Q: An arginine on a target loop meets several binder side chains at this site. The target is a bacterial DUF4258 domain-containing protein, and the binder is a nanobody.

The target sequence is: MAEQKELNRVKLIISEDTRHLMEKRHILDEDIQRVINYAEATGSKLLIRHTGHYLAYHRPVSVTYWVEYLPRDDGFMVYNTYSHRMEINEEVKE

The starting binder is: QVQLAETGGGLVQPGGARTLSCAASESNFKDLILGWYRQAPGKPRELVAEINLNGGTLYGDSLKGRFTISRDNAANTVNLQMNNLAPEDTALYYCNAIRRNARNPKDYWGQGTQVTVSS

Modelled complex:
């Protein structure tokens, strides 16, 4: 119940410039919502000292998403987001 | 608690300019994220500008170039320079401060100062 409610209530505040970056980088609102929901639920987030913004990441499948954000009174303001694909090479056993 | 007091509002002719100022009662002013928001009648409150601890700025959509936010950590003030004002800029302008906290940032708001751009 609480998890469903938090997922349904991760409201994003996104400027047009950031929307353009998301489109260019193929990052969906849902990708950002998953990162923020995970970070807020677990506390797994970094503080960028010189801006005061949070930085968090989450890798639900094979793509790692990074979100720079801050909780606000009526949502989560998104300052930047990017992603990368990482292939984890398992140790070769012979 | 952070207390915020806005000044500089008033009546402005179209095309005119105005500087809003906000004084903060806070011993650690340099550690605040500061901003300006506005709310016109019948509209939701919207971001005008934000300035972070390192002087980096963020502006609301279509306000870049006309509005400039700055901070003076020695004077405990954050200022908003508004140029080329138009009637759609008429709103109550609020100073905002966010206390940096590792877990739960907290917003503080001023009472607001009215800017009215006459047609």

What kind of evidence is there?

A: Structures and outcomes alike are computed; none of these binders has been made or measured. Numbering runs sequentially along each chain, with no antibody scheme. Each step starts from the running best.

Q: Binder Asp107, in CDR3, forms a salt bridge with target Arg72 but lies against the like-charged target Asp73. What does Asp107→Arg do?

A: It is predicted to be very harmful. No reliable binding pose emerges, so the new contacts are unknown. Repulsion from target Arg72 is a plausible cause.

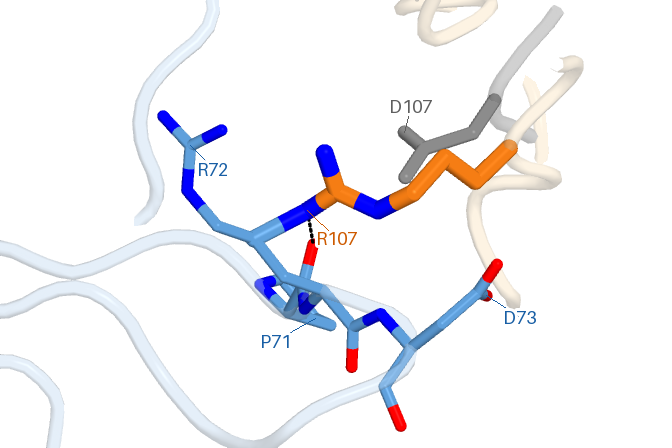
Asp107→Arg beside target Pro71, Arg72 and Asp73, with the old side chain gray, the new one orange and the target's residues blue. Dashes in these pictures mark polar contacts in a single prediction; the text counts only contacts that most of the models share.

Q: In CDR1, binder Ile33 rests on target Gly52. How about Ile33→Thr?

A: It scores far below the running best, again without a trustworthy pose. The smaller, polar threonine may cover the backbone around that glycine poorly.

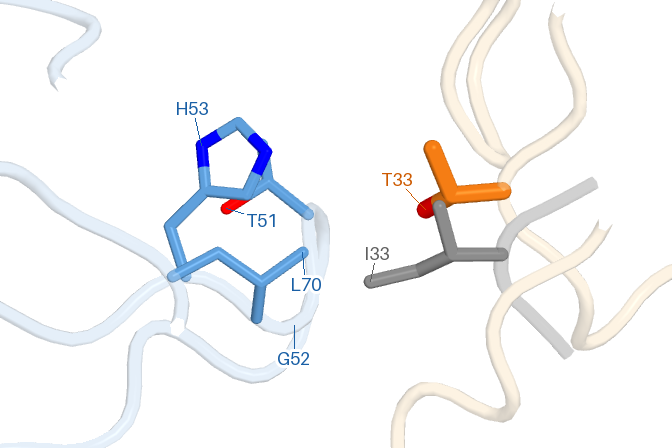
Ile33→Thr with target Thr51, Gly52, His53 and Leu70.

Q: Binder Asn54, in CDR2, lies against target His50, and their backbones share a hydrogen bond. What about Asn54→Ser?

A: The change is predicted to be helpful and joins the running best. Serine keeps those contacts and adds a hydrogen bond to the backbone of target His50, probably because its short side chain holds a hydroxyl at a suitable distance.

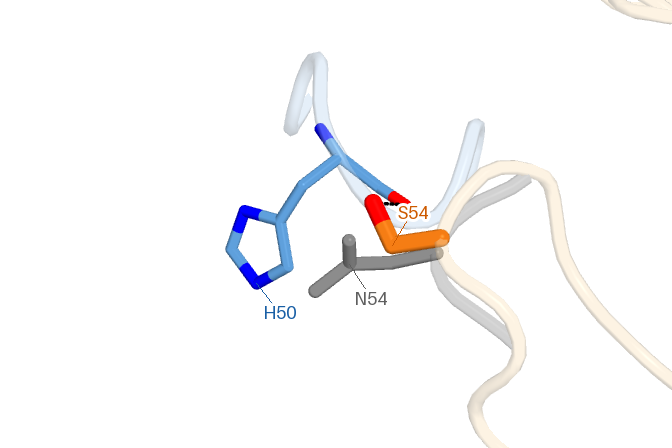
Asn54→Ser next to target His50.

Q: Its neighbor Leu53 leans on target Thr51 and Gly52. How does Leu53→Gln fare?

A: It is inferior by the score. Glutamine trades that packing for a hydrogen bond to the backbone of target Gly52. Binder Arg100 gains contacts with target Gly52 and Tyr54, but these apparently do not repay the loss of nonpolar cover.

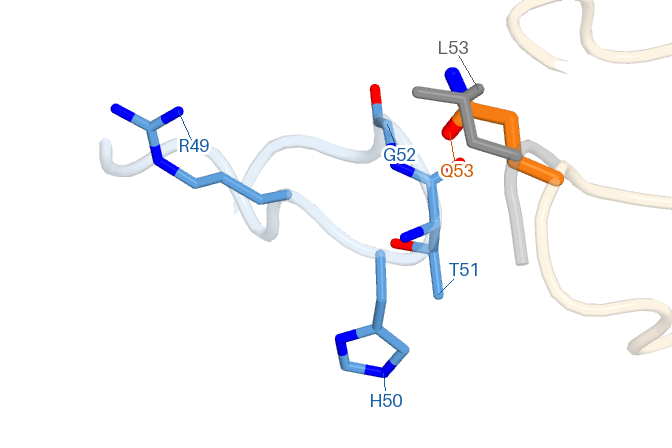
Leu53→Gln along target Arg49, His50, Thr51 and Gly52.

Q: Back at the contact with target Gly52, what happens with Ile33→Leu?

A: That is predicted to destabilize the complex. Leucine only grazes target Thr51, His53, Leu70 and Tyr79, and binder Asp107 loses a hydrogen bond to the backbone of target Asp73. Leucine is an isomer of isoleucine, so shape seems to matter here.

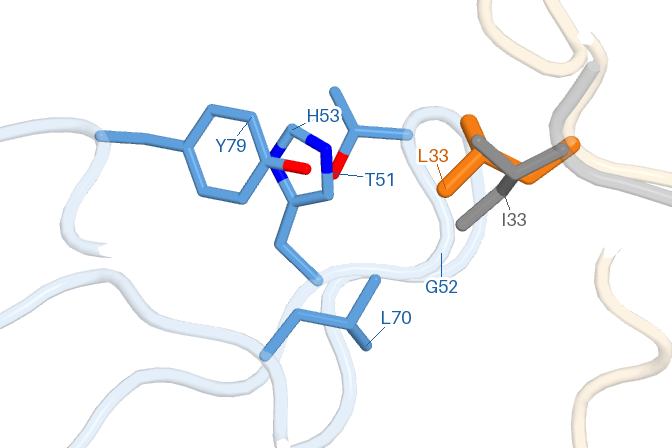
Ile33→Leu among target Thr51, Gly52, His53, Leu70 and Tyr79.

Q: And Asp107→Leu, where the aspartate pairs with target Arg72 and bonds to that backbone?

A: It scores below the running best. Leucine makes no salt bridge and merely brushes target Asp73, while binder Asn96 and Ile98 lose hold of target Arg72. The aspartate may position the arginine for these other partners.

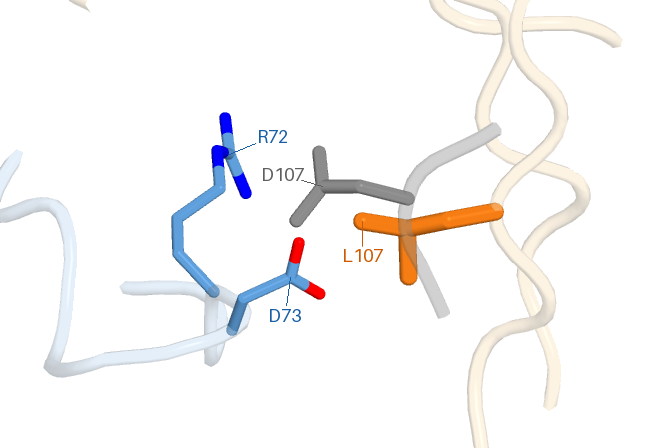
Asp107→Leu facing target Arg72 and Asp73.

Q: Binder Leu58, in CDR2, sits against target Tyr79. What comes of Leu58→Tyr?

A: It is predicted to stabilize the complex greatly and is carried forward with Ser54. The ring spans target Ser15, Met77 and Tyr79. The binder's framework also engages: its Arg45 forms a salt bridge with target Asp74, and its Leu47 meets target Ile13 and Ser15. Binder Ile33, Tyr37 and Asn52 lose contacts, but the broader aromatic surface and new framework contacts likely outweigh that.

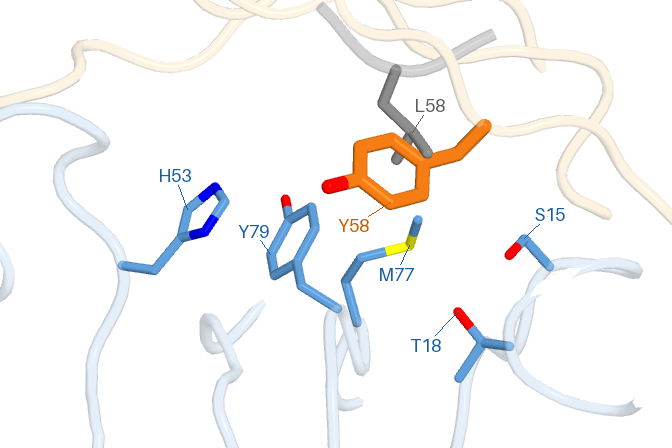
Leu58→Tyr with target Ser15, Thr18, His53, Met77 and Tyr79.

Q: Binder Asn101, in CDR3, now hardly reaches target Arg49. What does Asn101→Leu do?

A: It is predicted to be harmless but brings no gain, so it is not kept. Leucine settles against target Leu47 and Arg49, packing that seems to add little.

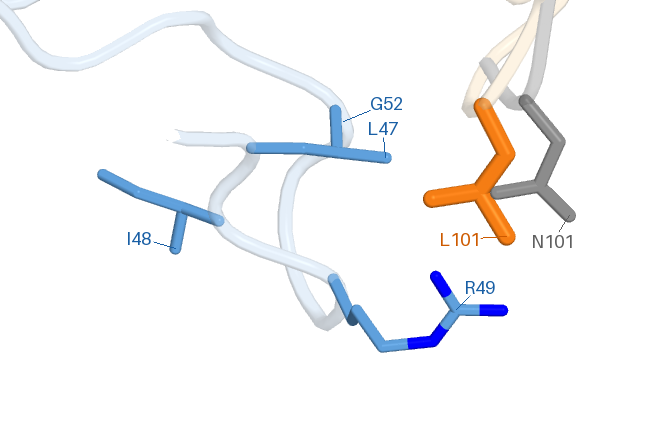
Asn101→Leu near target Leu47, Ile48, Arg49 and Gly52.

Q: Binder Asn52, in CDR2, has no consistent target partner at this point. What about Asn52→Asp?

A: It scores about level with the running best, which stands. Aspartate touches target His53, and binder Leu53 and Lys64 gain packing. Binder Tyr58 leaves target Ser15, however, and binder Arg103 loses a hydrogen bond to target Tyr54. The gains and losses may cancel.

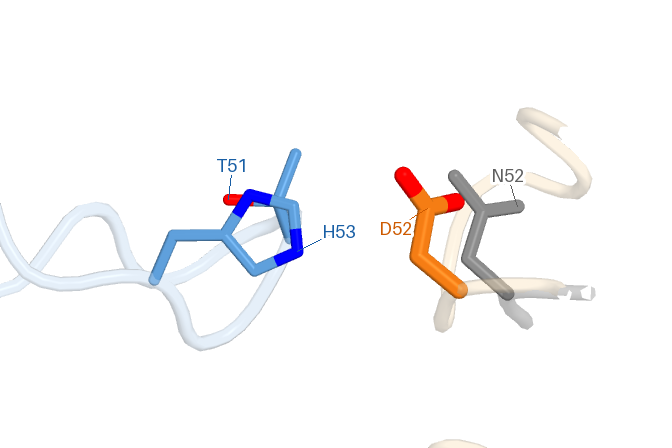
Asn52→Asp beside target Thr51 and His53.

Q: With Tyr58 in place, binder Ile33 only skims target Thr51, His53 and Leu70. How does Ile33→Leu fare in this setting?

A: By the score, it is far inferior. Leucine's own contacts stay faint. Binder Tyr37, Glu50 and Asn52 gain contacts, but the framework loses those with target Asp74, Ile13 and Ser15. Isoleucine's shape may help seat the whole binder even when it touches little.

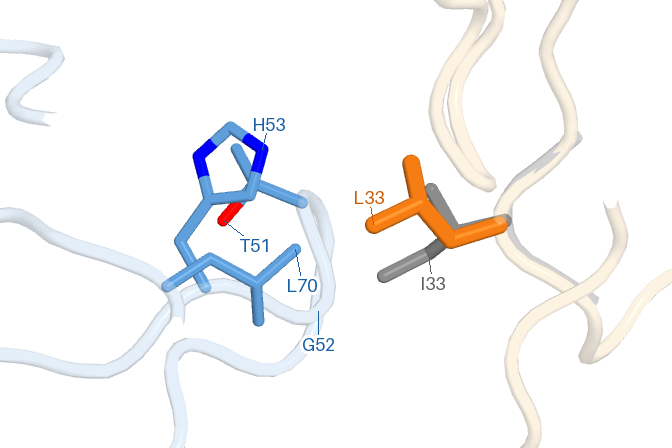
Ile33→Leu with target Thr51, Gly52, His53 and Leu70, the old binder laid onto the new pose.

Q: Binder Tyr59 pairs backbone to backbone with target Glu16, and binder Pro105 rests on target Tyr54 and Pro71. What about Tyr59→Arg + Pro105→Glu?

A: Together they are predicted to be very harmful. The arginine forms a salt bridge with target Asp17 in place of the backbone bond, and the glutamate hydrogen-bonds to target Tyr54 but leaves Pro71. The pose shifts, and the same framework contacts disappear. Either change could be responsible.

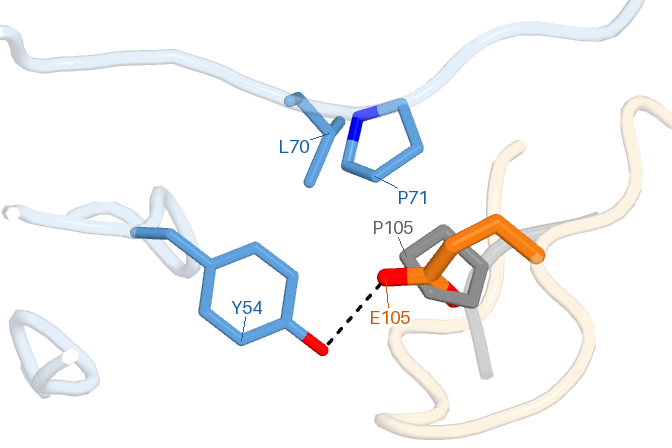
Pro105→Glu with target Tyr54, Leu70 and Pro71.

Q: Binder Asp107 still holds target Arg72 and the backbone of target Asp73. What follows from Asp107→His?

A: The design scores far below the running best. Histidine lies against target Arg72 and bonds to the backbone of target Pro71, but the salt bridge goes, as do the framework contacts with target Asp74, Ile13 and Ser15. A mostly neutral ring probably cannot stand in for the negative charge.

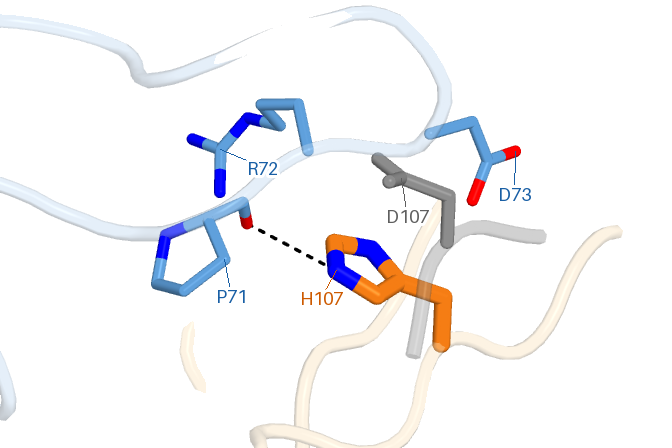
Asp107→His by target Pro71, Arg72 and Asp73.

Q: What does Tyr59→His do alone, given the tyrosine's backbone bond to target Glu16?

A: It is predicted to destabilize the complex severely. Histidine loses that bond and scarcely meets target Ser15, and binder Arg45 and Leu47 again lose their contacts. Both replacements tried here lack the backbone bond, so the tyrosine ring may hold this stretch of the binder in position.

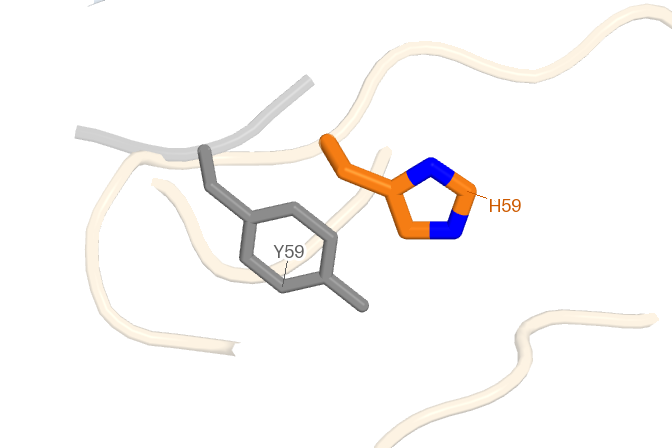
Tyr59→His, with no target residue close enough to be drawn.

Q: How about Asp107→Glu, at the contact with target Arg72 and Asp73?

A: It is predicted to be harmful. Glutamate makes the same kinds of contact, salt bridge included. Yet despite some gains in CDR2, binder Asn96 loses target Arg72, binder Arg45 loses target Asp74, and binder Tyr58 loses target Ser15. The extra length presumably disturbs the surrounding fit.

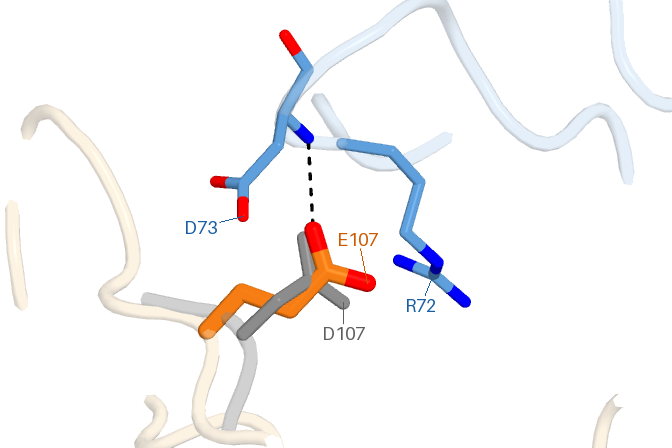
Asp107→Glu against target Arg72 and Asp73.

Q: In CDR3, binder Arg100 bonds to the backbone of target Arg49 and covers target Thr51 and Gly52, while binder Asn104 has no regular partner. What about Arg100→Pro + Asn104→Lys?

A: The pair is neither superior nor inferior by the score and is not kept. Proline touches target Gly52, and the lysine's backbone bonds to target Tyr54. Gains at binder Ile33, Tyr37 and Ser54 may offset contacts lost at binder Asp107.

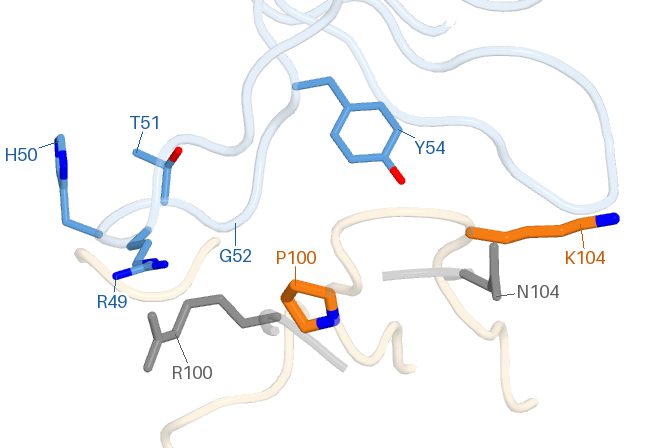
Arg100→Pro + Asn104→Lys with target Arg49, His50, Thr51, Gly52 and Tyr54.

Q: And Asn101→Gly, where the asparagine just brushes target Arg49?

A: This step scores far below the running best. Glycine only grazes target Tyr54, and the framework contacts with target Asp74, Ile13 and Ser15 vanish. The local contacts do not explain such a drop. Since leucine is tolerated, glycine may make the loop too flexible.

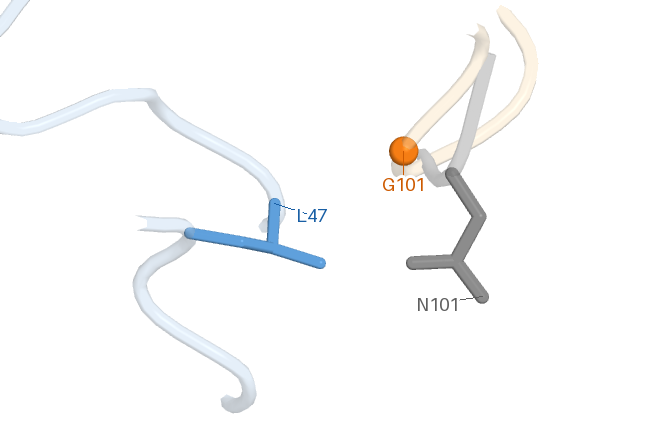
Asn101→Gly near target Leu47, the old binder laid onto the new pose.

Q: Binder Asn52 still lacks a steady partner, and binder Pro105 lies on target Tyr54 and Pro71. What does Asn52→Asp + Pro105→Val do?

A: It scores above the running best, and both changes are kept. Valine preserves proline's contacts, and aspartate fits against target Thr51 and His53. Binder Leu53 gains a backbone bond with target Thr51, and binder Ile33 and Tyr37 recover their contacts, though binder Tyr58 and Arg100 give up some. Because Asn52→Asp alone is neutral, the benefit likely comes from valine or from the combination.

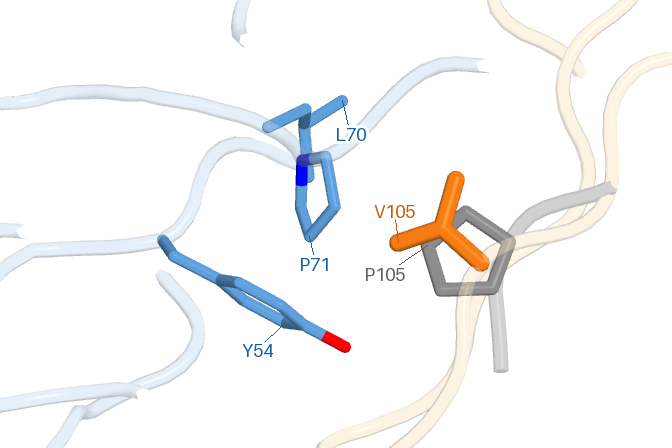
Pro105→Val with target Tyr54, Leu70 and Pro71.

Q: Which design is best overall?

A: The one carrying Asn52→Asp + Asn54→Ser + Leu58→Tyr + Pro105→Val. It scores far above the start, and its interface is predicted with confidence.

Its sequence is: QVQLAETGGGLVQPGGARTLSCAASESNFKDLILGWYRQAPGKPRELVAEIDLSGGTYYGDSLKGRFTISRDNAANTVNLQMNNLAPEDTALYYCNAIRRNARNVKDYWGQGTQVTVSS

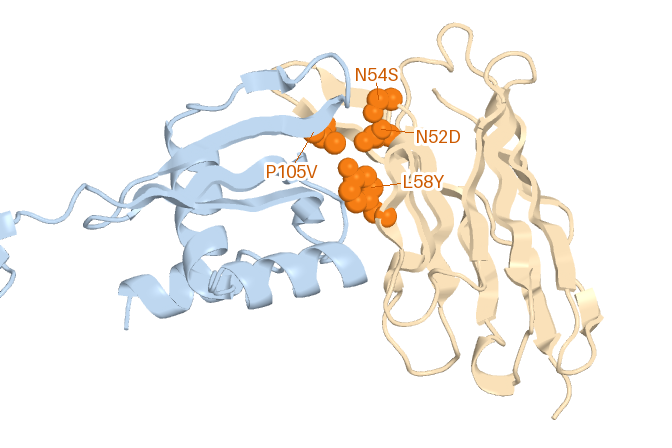
The whole final complex, with the target pale blue, the binder pale orange and the side chains that differ from the start as orange spheres.

Q: So what does this target want from a binder?

A: The predictions favor surrounding target Arg72, with salt bridges from binder Glu50 and Asp107, hydrogen bonds from binder Tyr37 and Asn96, and packing from binder Ile98. Position 107 does best with a short acidic side chain, even beside target Asp73.

They also favor tyrosine at binder position 58, over target Met77 and Tyr79. Along target His50 to Gly52, the preferred binder residues are a small serine at 54, a nonpolar leucine at 53 and isoleucine at 33. Valine at 105, paired with aspartate at 52, suits target Tyr54 and Pro71.

By these predictions, a binder should avoid glycine at 101, replacement of Tyr59, and a longer, neutral or positive residue at 107. It should also keep its framework Arg45 on target Asp74 and its Leu47 on target Ile13 and Ser15, since designs that lose those contacts score lower even when they gain others.